# A nanobody against a bacterial DUF433 protein

The site on this bacterial DUF433 domain-containing protein posed a problem of mixed chemistry. Its helices and loops set arginines and carboxylates among hydrophobic side chains, so a binder had to cover nonpolar surface without stranding the neighbouring charges. All structures and binding changes here were computed predictions, not measurements.

Target sequence: MTAELVDAIPLSRDAHGVYRIGGNRVTLDLVVRAFNRGATPEEIAQDFPSLQLPDIYQVIGYYLKHGTELAEYFDRRNREEQQMLEAHREEWSPRGLRERLLARRPNR

Starting nanobody: QVQLVESGGGLVQAGGSLRLSCAASRSILSFFFMGWYRQAPGKQRELVADIFIDGATFYADSVKGRFTIARDNAKNTAYLQMNSLKPEDTAVYYCNAAYDFLGDLELWGQGTQVTVSS

Co-folded model of the target and the binder:
Amino acid sequence: MTAELVDAIPLSRDAHGVYRIGGNRVTLDLVVRAFNRGATPEEIAQDFPSLQLPDIYQVIGYYLKHGTELAEYFDRRNREEQQMLEAHREEWSPRGLRERLLARRPNR
Amino acid sequence: QVQLVESGGGLVQAGGSLRLSCAASRSILSFFFMGWYRQAPGKQRELVADIFIDGATFYADSVKGRFTIARDNAKNTAYLQMNSLKPEDTAVYYCNAAYDFLGDLELWGQGTQVTVSS
């Protein structure tokens, strides 16, 4: 009898279009940035203990195989980060922006 | 998980200075912001200062011109220089950091006491 090996990549997109790992709040961006700076999956697991080590390996593998497909996603995420940084230069707190964004949501 | 440990608190005379440190157990390069909150007895915790990944800073009006926040990426440490201290600055000061602009993945230190006597 032959067993089929099927394994889904543990990424899910939240309501704001952000990829999160293994159903927790840690984002694909955080893991990929750490990896690109030279962190091992084991070191990443130490920094984000809610992550499971196999999920980290799967996500990094997916990134290495599909990096071109993810380029638009990372560009969008970088633009969002830059928008937030520019808004701060108008002398208001990013936590105030976060509060305003959360107030627009029916349930968070 | 990355740990944040505050130090540098203590008792100081009004008009004096203190420098608080917040040492992270691992790299701070991933933090979108680091900052300081304070809480006096019977009061709500209030934001004191933030420093962002691009080096930009924010200060509460009550401390502008007297406090300076800085970060040292090589030492994985944020600093709060507090000058011209007043009795109303007396509080427990908490280091805070977050990995994104929404603050969803926040980290907090245990706090350090600052007491300013007149």

Numbering is sequential along each chain, without an antibody scheme. Each mutant was made from the best design so far, called the template.

## Phe33Trp + Phe52His

The binder's Phe33 lay against target Arg95, and its Phe52 against target His88 and Pro94. The substitutions left predicted affinity about as it was. In a shifted pose, Trp33 spread over target Leu85, Pro94 and Arg95, and His52 met Leu85. Losses around target Asp47 may have offset the gains, and the template stayed.

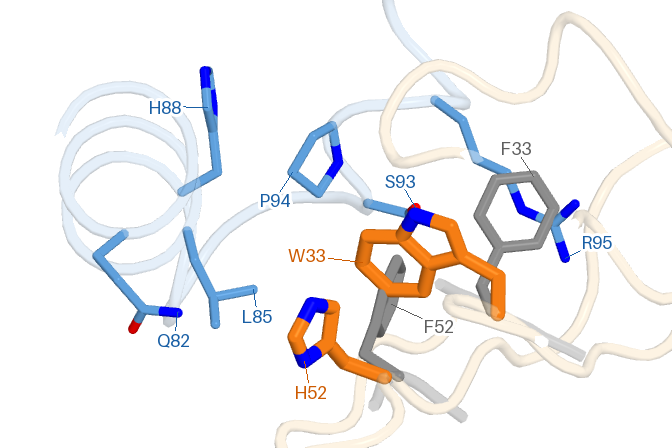
Phe33Trp and Phe52His near target Leu85, His88, Pro94 and Arg95, with old side chains gray, new ones orange and target residues blue. In every panel, a dashed line is a polar contact in that particular model; only those that persist from model to model count as bonds in the text.

## Phe32Tyr + Leu105Met

Binder Phe32 rested on target Glu81 and Leu85, and binder Leu105 on target Arg25 and Val26. Judged against the template, the predicted hold was looser. The pose moved, with Tyr32 keeping both partners and Met105 only Val26. These small differences did not clearly explain the loss.

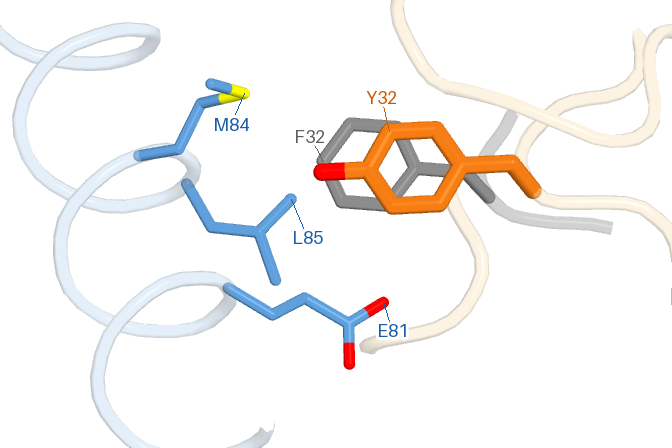
Phe32Tyr with target Glu81, Met84 and Leu85.

## Leu29Val + Asp54Phe

Binder Leu29 leaned on target Arg37, and binder Asp54 on target Leu85. The modelled interaction lost a great deal of strength, and the mutant could not be placed reliably. A large ring at position 54 may have been hard to accommodate, although the shortened residue 29 could also have contributed.

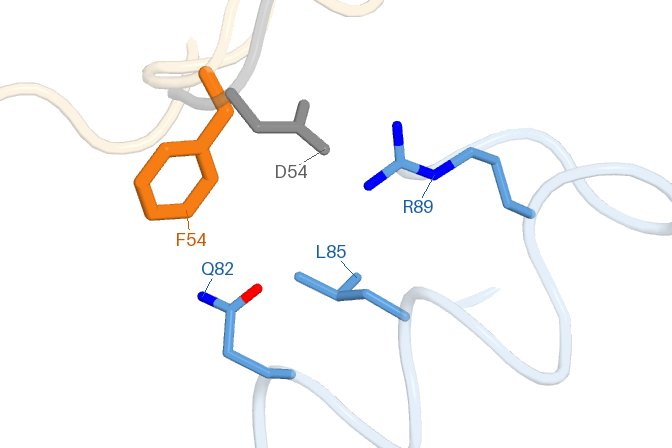
Asp54Phe with target Gln82, Leu85 and Arg89.

## Arg26Glu + Phe101Pro

Binder Arg26 formed a salt bridge with target Asp47, while binder Phe101 covered target Met84. This pair greatly weakened predicted affinity, leaving no trustworthy complex. Either change was a plausible cause: glutamate would repel Asp47, and proline would remove an aromatic surface while constraining the CDR3 backbone.

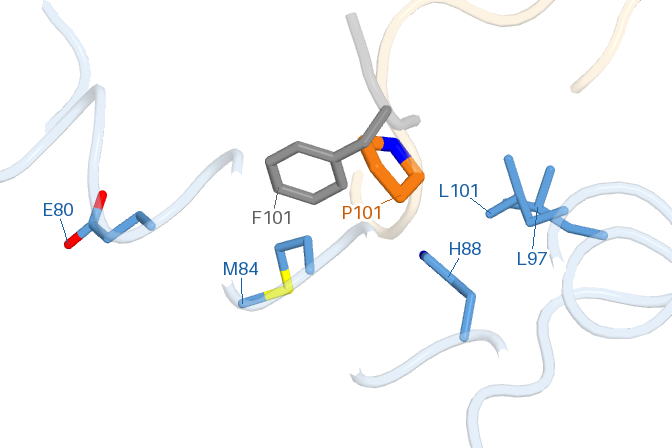
Phe101Pro with target Glu80, Met84, His88 and Leu97.

## Leu29Asp + Leu105Ile

Binder Leu29 bordered target Arg37, and binder Leu105 lay over target Arg25 and Val26. The predicted hold was neither firmer nor looser, so the template stayed. Asp29 only grazed Arg37, while Ile105 kept the old partners and added target Leu30. Leucine at position 29 was apparently dispensable in this pose.

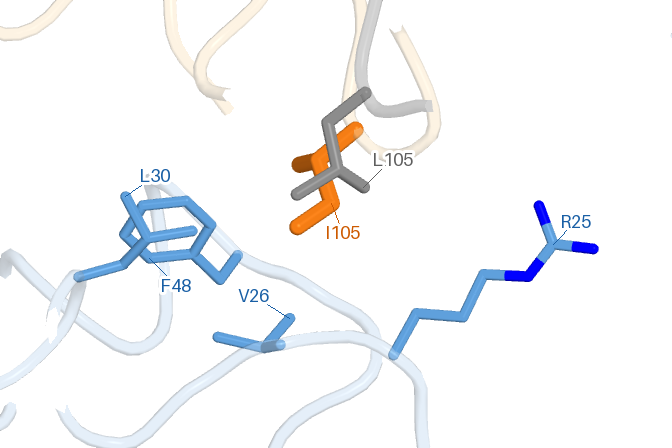
Leu105Ile with target Arg25, Val26, Leu30 and Phe48.

## Asp50Ile + Gly103Ser

Binder Asp50 was salt-bridged to target Arg95, and binder Gly103 brushed target Arg98. The modelled interaction kept roughly the template's strength, and neither substitution was retained. Ile50 found no stable partner, and Ser103 skimmed target Arg20 and Arg98. In the shifted pose, binder Phe33 and Tyr37 also released Arg95, suggesting that this cluster was not essential.

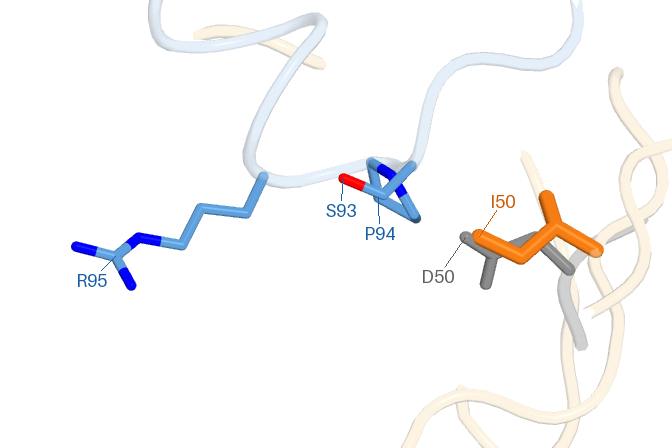
Asp50Ile with target Ser93, Pro94 and Arg95.

## Ala56Asn + Leu105Trp

Binder Ala56 had no consistent partner, whereas binder Leu105 touched target Arg25 and Val26. Predicted affinity was essentially unchanged, as was the template. Asn56 reached target Arg89, and Trp105 moved onto target Phe48 and Pro49. The pose shifted and binder Leu29 and Ser30 left target Arg37, so the mutant seemed to trade one set of contacts for another.

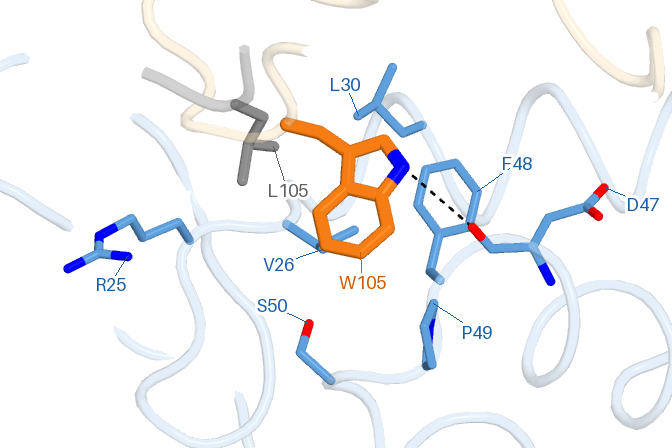
Leu105Trp with target Arg25, Val26, Phe48 and Pro49.

## Ser30Asn + Tyr99Gln

Binder Ser30 hydrogen-bonded to target Arg37, and binder Tyr99 sat against target Leu30 and Phe48. Beside the template's, the predicted hold was far looser, with no dependable binding geometry. The Ser30 hydrogen bond had just been lost without net cost, so I suspected the removal of an aromatic ring from a hydrophobic patch, though the two effects were not separated.

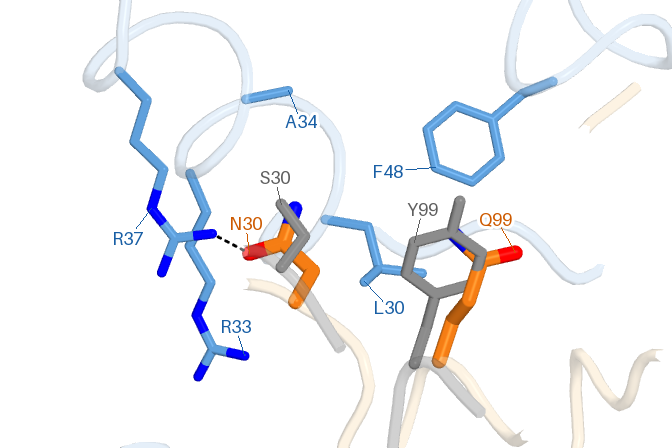
Ser30Asn and Tyr99Gln with target Leu30, Arg37 and Phe48.

## Ile53Met + Asp54Trp

The binder's Ile53 and Asp54 both touched target Leu85. The modelled interaction lost strength against the template. Trp54 still met Leu85, but Met53 had no lasting contact and binder Phe32 also left that leucine. As with phenylalanine earlier, bulk at position 54 may have disturbed its neighbours' fit.

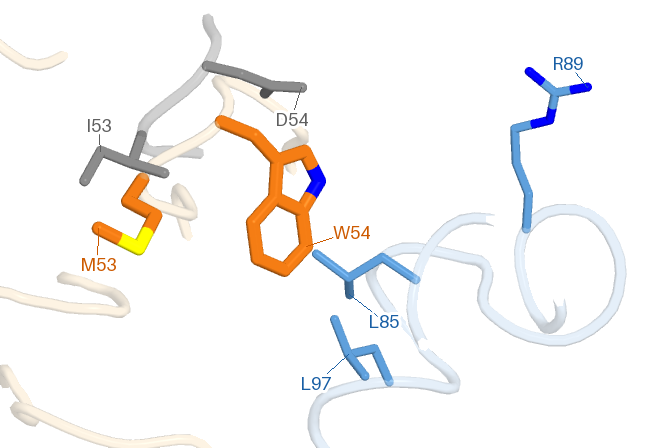
Ile53Met and Asp54Trp with target Leu85, Arg89 and Leu97.

## Arg26His + Phe52Asn

Binder Arg26 paired with target Asp47, and binder Phe52 contacted target His88 and Pro94. The substitutions sharply reduced predicted affinity, and the docking became uncertain. Histidine, shorter and mostly neutral, would be a poor salt-bridge partner, in keeping with the glutamate result. However, asparagine also removed the ring at position 52, which the earlier histidine there had preserved.

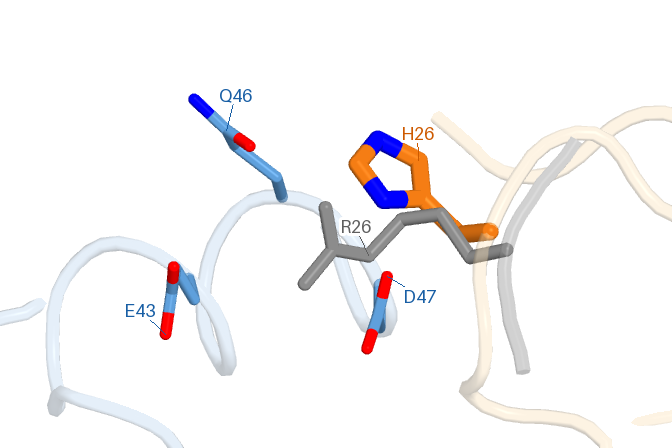
Arg26His, laid onto the template's pose, with target Glu43, Gln46 and Asp47.

## Phe33Tyr + Ala56Ser

Binder Phe33 lay on target Arg95, and binder Ala56 made no regular contact. Judged against the template, the predicted hold was firmer, and this mutant became the new template. Tyr33 had no steady partner, and Ser56 merely brushed target Arg89. The pose shifted, bringing binder Phe101 onto target Glu81 and breaking the salt bridge from binder Asp50 to Arg95. The gain may have come from this reseating, since the substituted residues' contacts did not explain it.

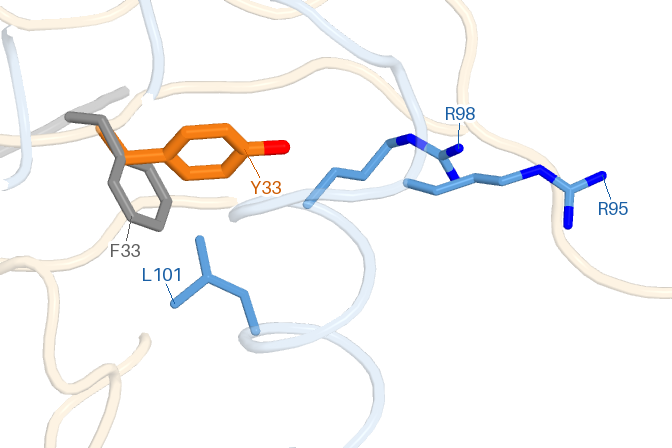
Phe33Tyr with target Arg95, Arg98 and Leu101.

## Ile28Tyr + Leu102Tyr

In the new template, binder Ile28 nestled among target Ala34, Ala39, Glu43 and Asp47, with a backbone hydrogen bond to Arg37. Binder Leu102 skimmed target Arg20 and Arg77. The modelled interaction kept about the same strength, so the template stayed. Tyr28 retained the alanines and hydrogen-bonded to Asp47, perhaps compensating for the loss of Glu43 and Arg37. Tyr102 remained peripheral.

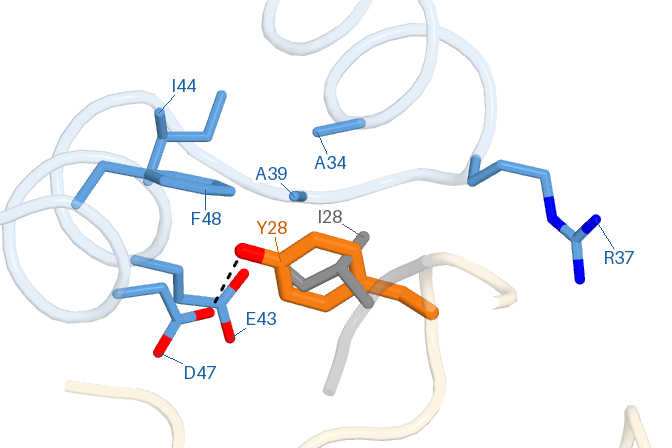
Ile28Tyr with target Ala34, Ala39, Glu43 and Asp47.

## Ile28Val + Phe58Asn

Binder Ile28 occupied that alanine-lined niche, and binder Phe58 rested on target Trp92. These substitutions improved predicted affinity and were carried forward. Val28 kept the isoleucine's packing partners, with its backbone now hydrogen-bonded to target Asp47. Asn58 still touched Trp92, and the binder's framework Leu47 gained target Trp92 and Pro94. Smaller side chains may have allowed closer seating, though neither could be credited alone.

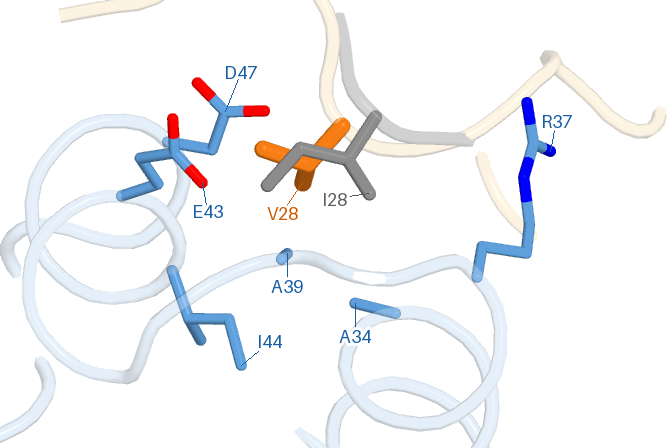
Ile28Val with target Ala34, Ala39, Glu43 and Asp47.

## Val28Thr + Asp100Asn

Binder Val28 contacted target Ala34, Ala39, Glu43 and Asp47, and binder Asp100 lay against target Leu30. The predicted hold was much looser than the template's. In an altered pose, Thr28 kept only Ala39 and a hydrogen bond to Asp47, while Asn100 moved to target Glu81. Position 28 had accepted isoleucine, valine and tyrosine, so a small polar residue may have offered too little nonpolar surface. Losing the charge at position 100 could also have mattered.

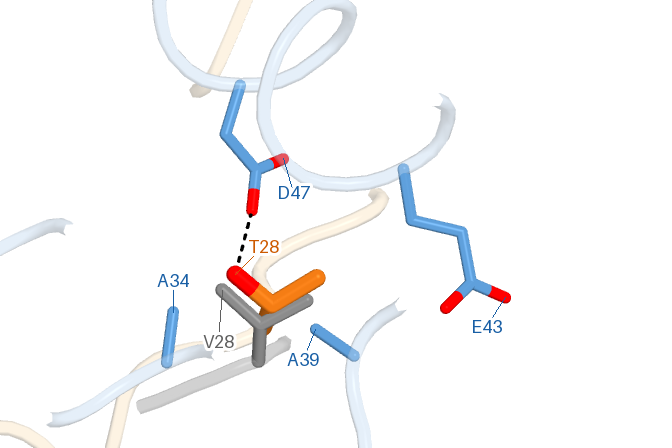
Val28Thr with target Ala34, Ala39, Glu43 and Asp47.

## Asp104Glu + Glu106Asp

Binder Asp104 formed salt bridges with target Arg20, Arg25 and Arg98, and binder Glu106 hydrogen-bonded to the Arg98 backbone. The modelled interaction gained strength, making this mutant the template. Glu104 bridged target Arg20 and Arg95, with a backbone hydrogen bond to Arg25, while Asp106 lay on target Pro94. The pose shifted, and binder Phe32 and Tyr33 gained target Trp92. Both charges were conserved, so the benefit probably came from their altered reach.

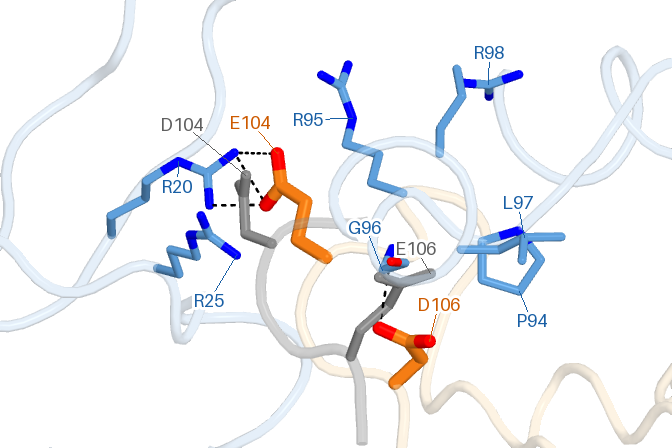
Asp104Glu and Glu106Asp with target Arg20, Arg25, Pro94, Arg95 and Arg98.

## Tyr99Thr + Gly103Asn

Binder Tyr99 covered target Leu30 and Phe48, and binder Gly103 now shared a main-chain hydrogen bond with target Arg95. Predicted affinity fell steeply. Thr99 reached only Leu30, Asn103 lost the hydrogen bond, and binder Val28 left target Glu43 and Asp47 as the pose moved. Threonine was probably too short to span the patch. Asparagine may also have strained the loop, although serine had been tolerated at position 103 in an earlier pose.

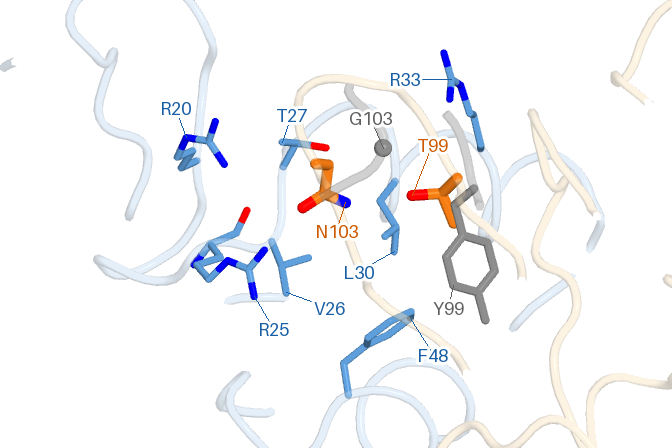
Tyr99Thr and Gly103Asn with target Arg25, Leu30 and Phe48.

## Tyr99Phe + Leu102Phe

Binder Tyr99 bridged target Leu30 and Phe48, while binder Leu102 lightly touched target residues including Arg20, Arg77 and Arg95. Against the template, the predicted hold was far looser. Phe99 kept both partners, but Phe102 settled on target Met84 and Arg105, and in the shifted pose binder Phe32 and Tyr33 lost target Trp92. Either the missing hydroxyl or a displaced CDR3 could have been responsible. Tyrosine had been tolerated at position 102 earlier, so size alone seemed an insufficient explanation.

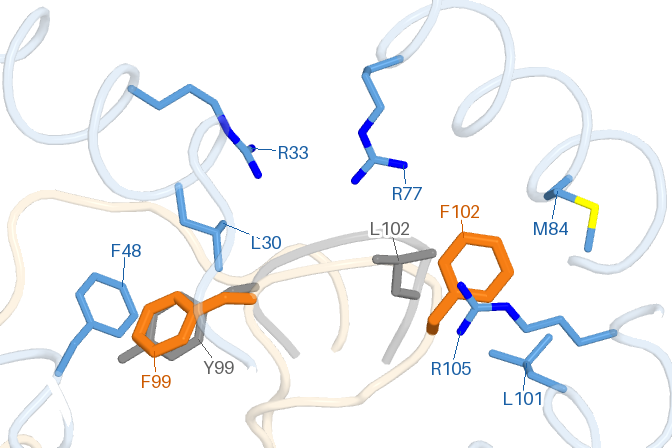
Tyr99Phe and Leu102Phe with target Leu30, Phe48, Met84 and Arg105.

## Tyr33Ser + Phe101Arg

Binder Tyr33 rested on target Trp92 and Pro94. Binder Phe101 lay along target Arg77, Glu80, Glu81 and Met84, its backbone hydrogen-bonded to Trp92. The modelled interaction lost much of its strength, and no convincing arrangement emerged. Both substitutions removed aromatic rings, and the nearby target glutamates apparently could not compensate by pairing with arginine.

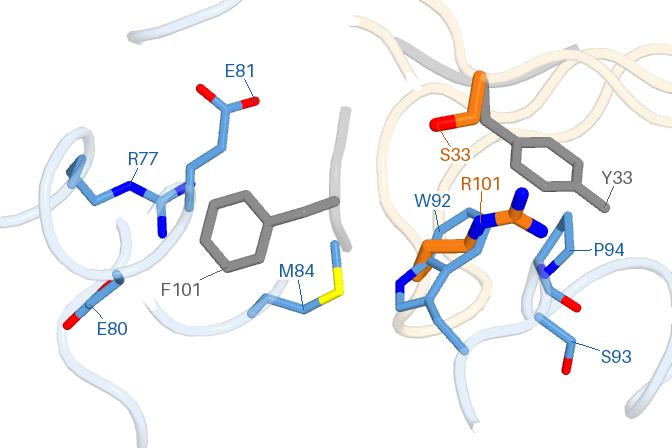
Tyr33Ser and Phe101Arg, laid onto the template's pose, with target Glu80, Glu81, Met84, Trp92 and Pro94.

## The resulting design

The best design carried Ile28Val + Phe33Tyr + Ala56Ser + Phe58Asn + Asp104Glu + Glu106Asp. It was predicted to bind far better than the starting nanobody, through a confidently modelled interface.

Final sequence: QVQLVESGGGLVQAGGSLRLSCAASRSVLSFFYMGWYRQAPGKQRELVADIFIDGSTNYADSVKGRFTIARDNAKNTAYLQMNSLKPEDTAVYYCNAAYDFLGELDLWGQGTQVTVSS

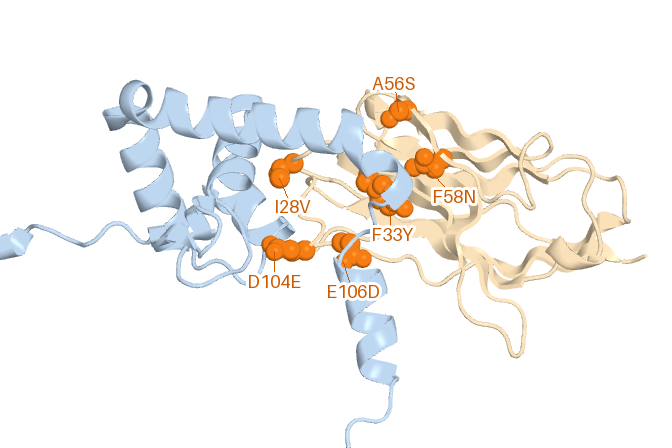
The whole final complex, with the target pale blue, the binder pale orange and side chains that differ from the start shown as orange spheres.

## What this target wants

The predictions favored aromatic cover for the target's hydrophobic patches: binder Tyr99 on target Leu30 and Phe48, binder Phe101 on target Met84, and binder Phe32, Tyr33 and Phe52 around target Trp92. Valine suited binder position 28, beside target Ala34 and Ala39, while positions 102 and 105 tolerated some variation.

Around these patches, they favored matched charges and hydrogen bonds. Binder Arg26 paired with target Asp47, binder Glu104 with target Arg20 and Arg95, and the small polar binder residues Ser56 and Asn58 hydrogen-bonded to target Arg89. Binder Gly103 supplied a backbone link to Arg95.

The changes to avoid were replacing binder Arg26, Tyr99 or Phe101, removing the ring at position 33 or 52, and placing threonine at 28 or a large aromatic at 54. Because substitutions always came in pairs, these remained inferences about individual positions. Overall, the predictions favored modest adjustments of size, reach and polarity that preserved the aromatic core.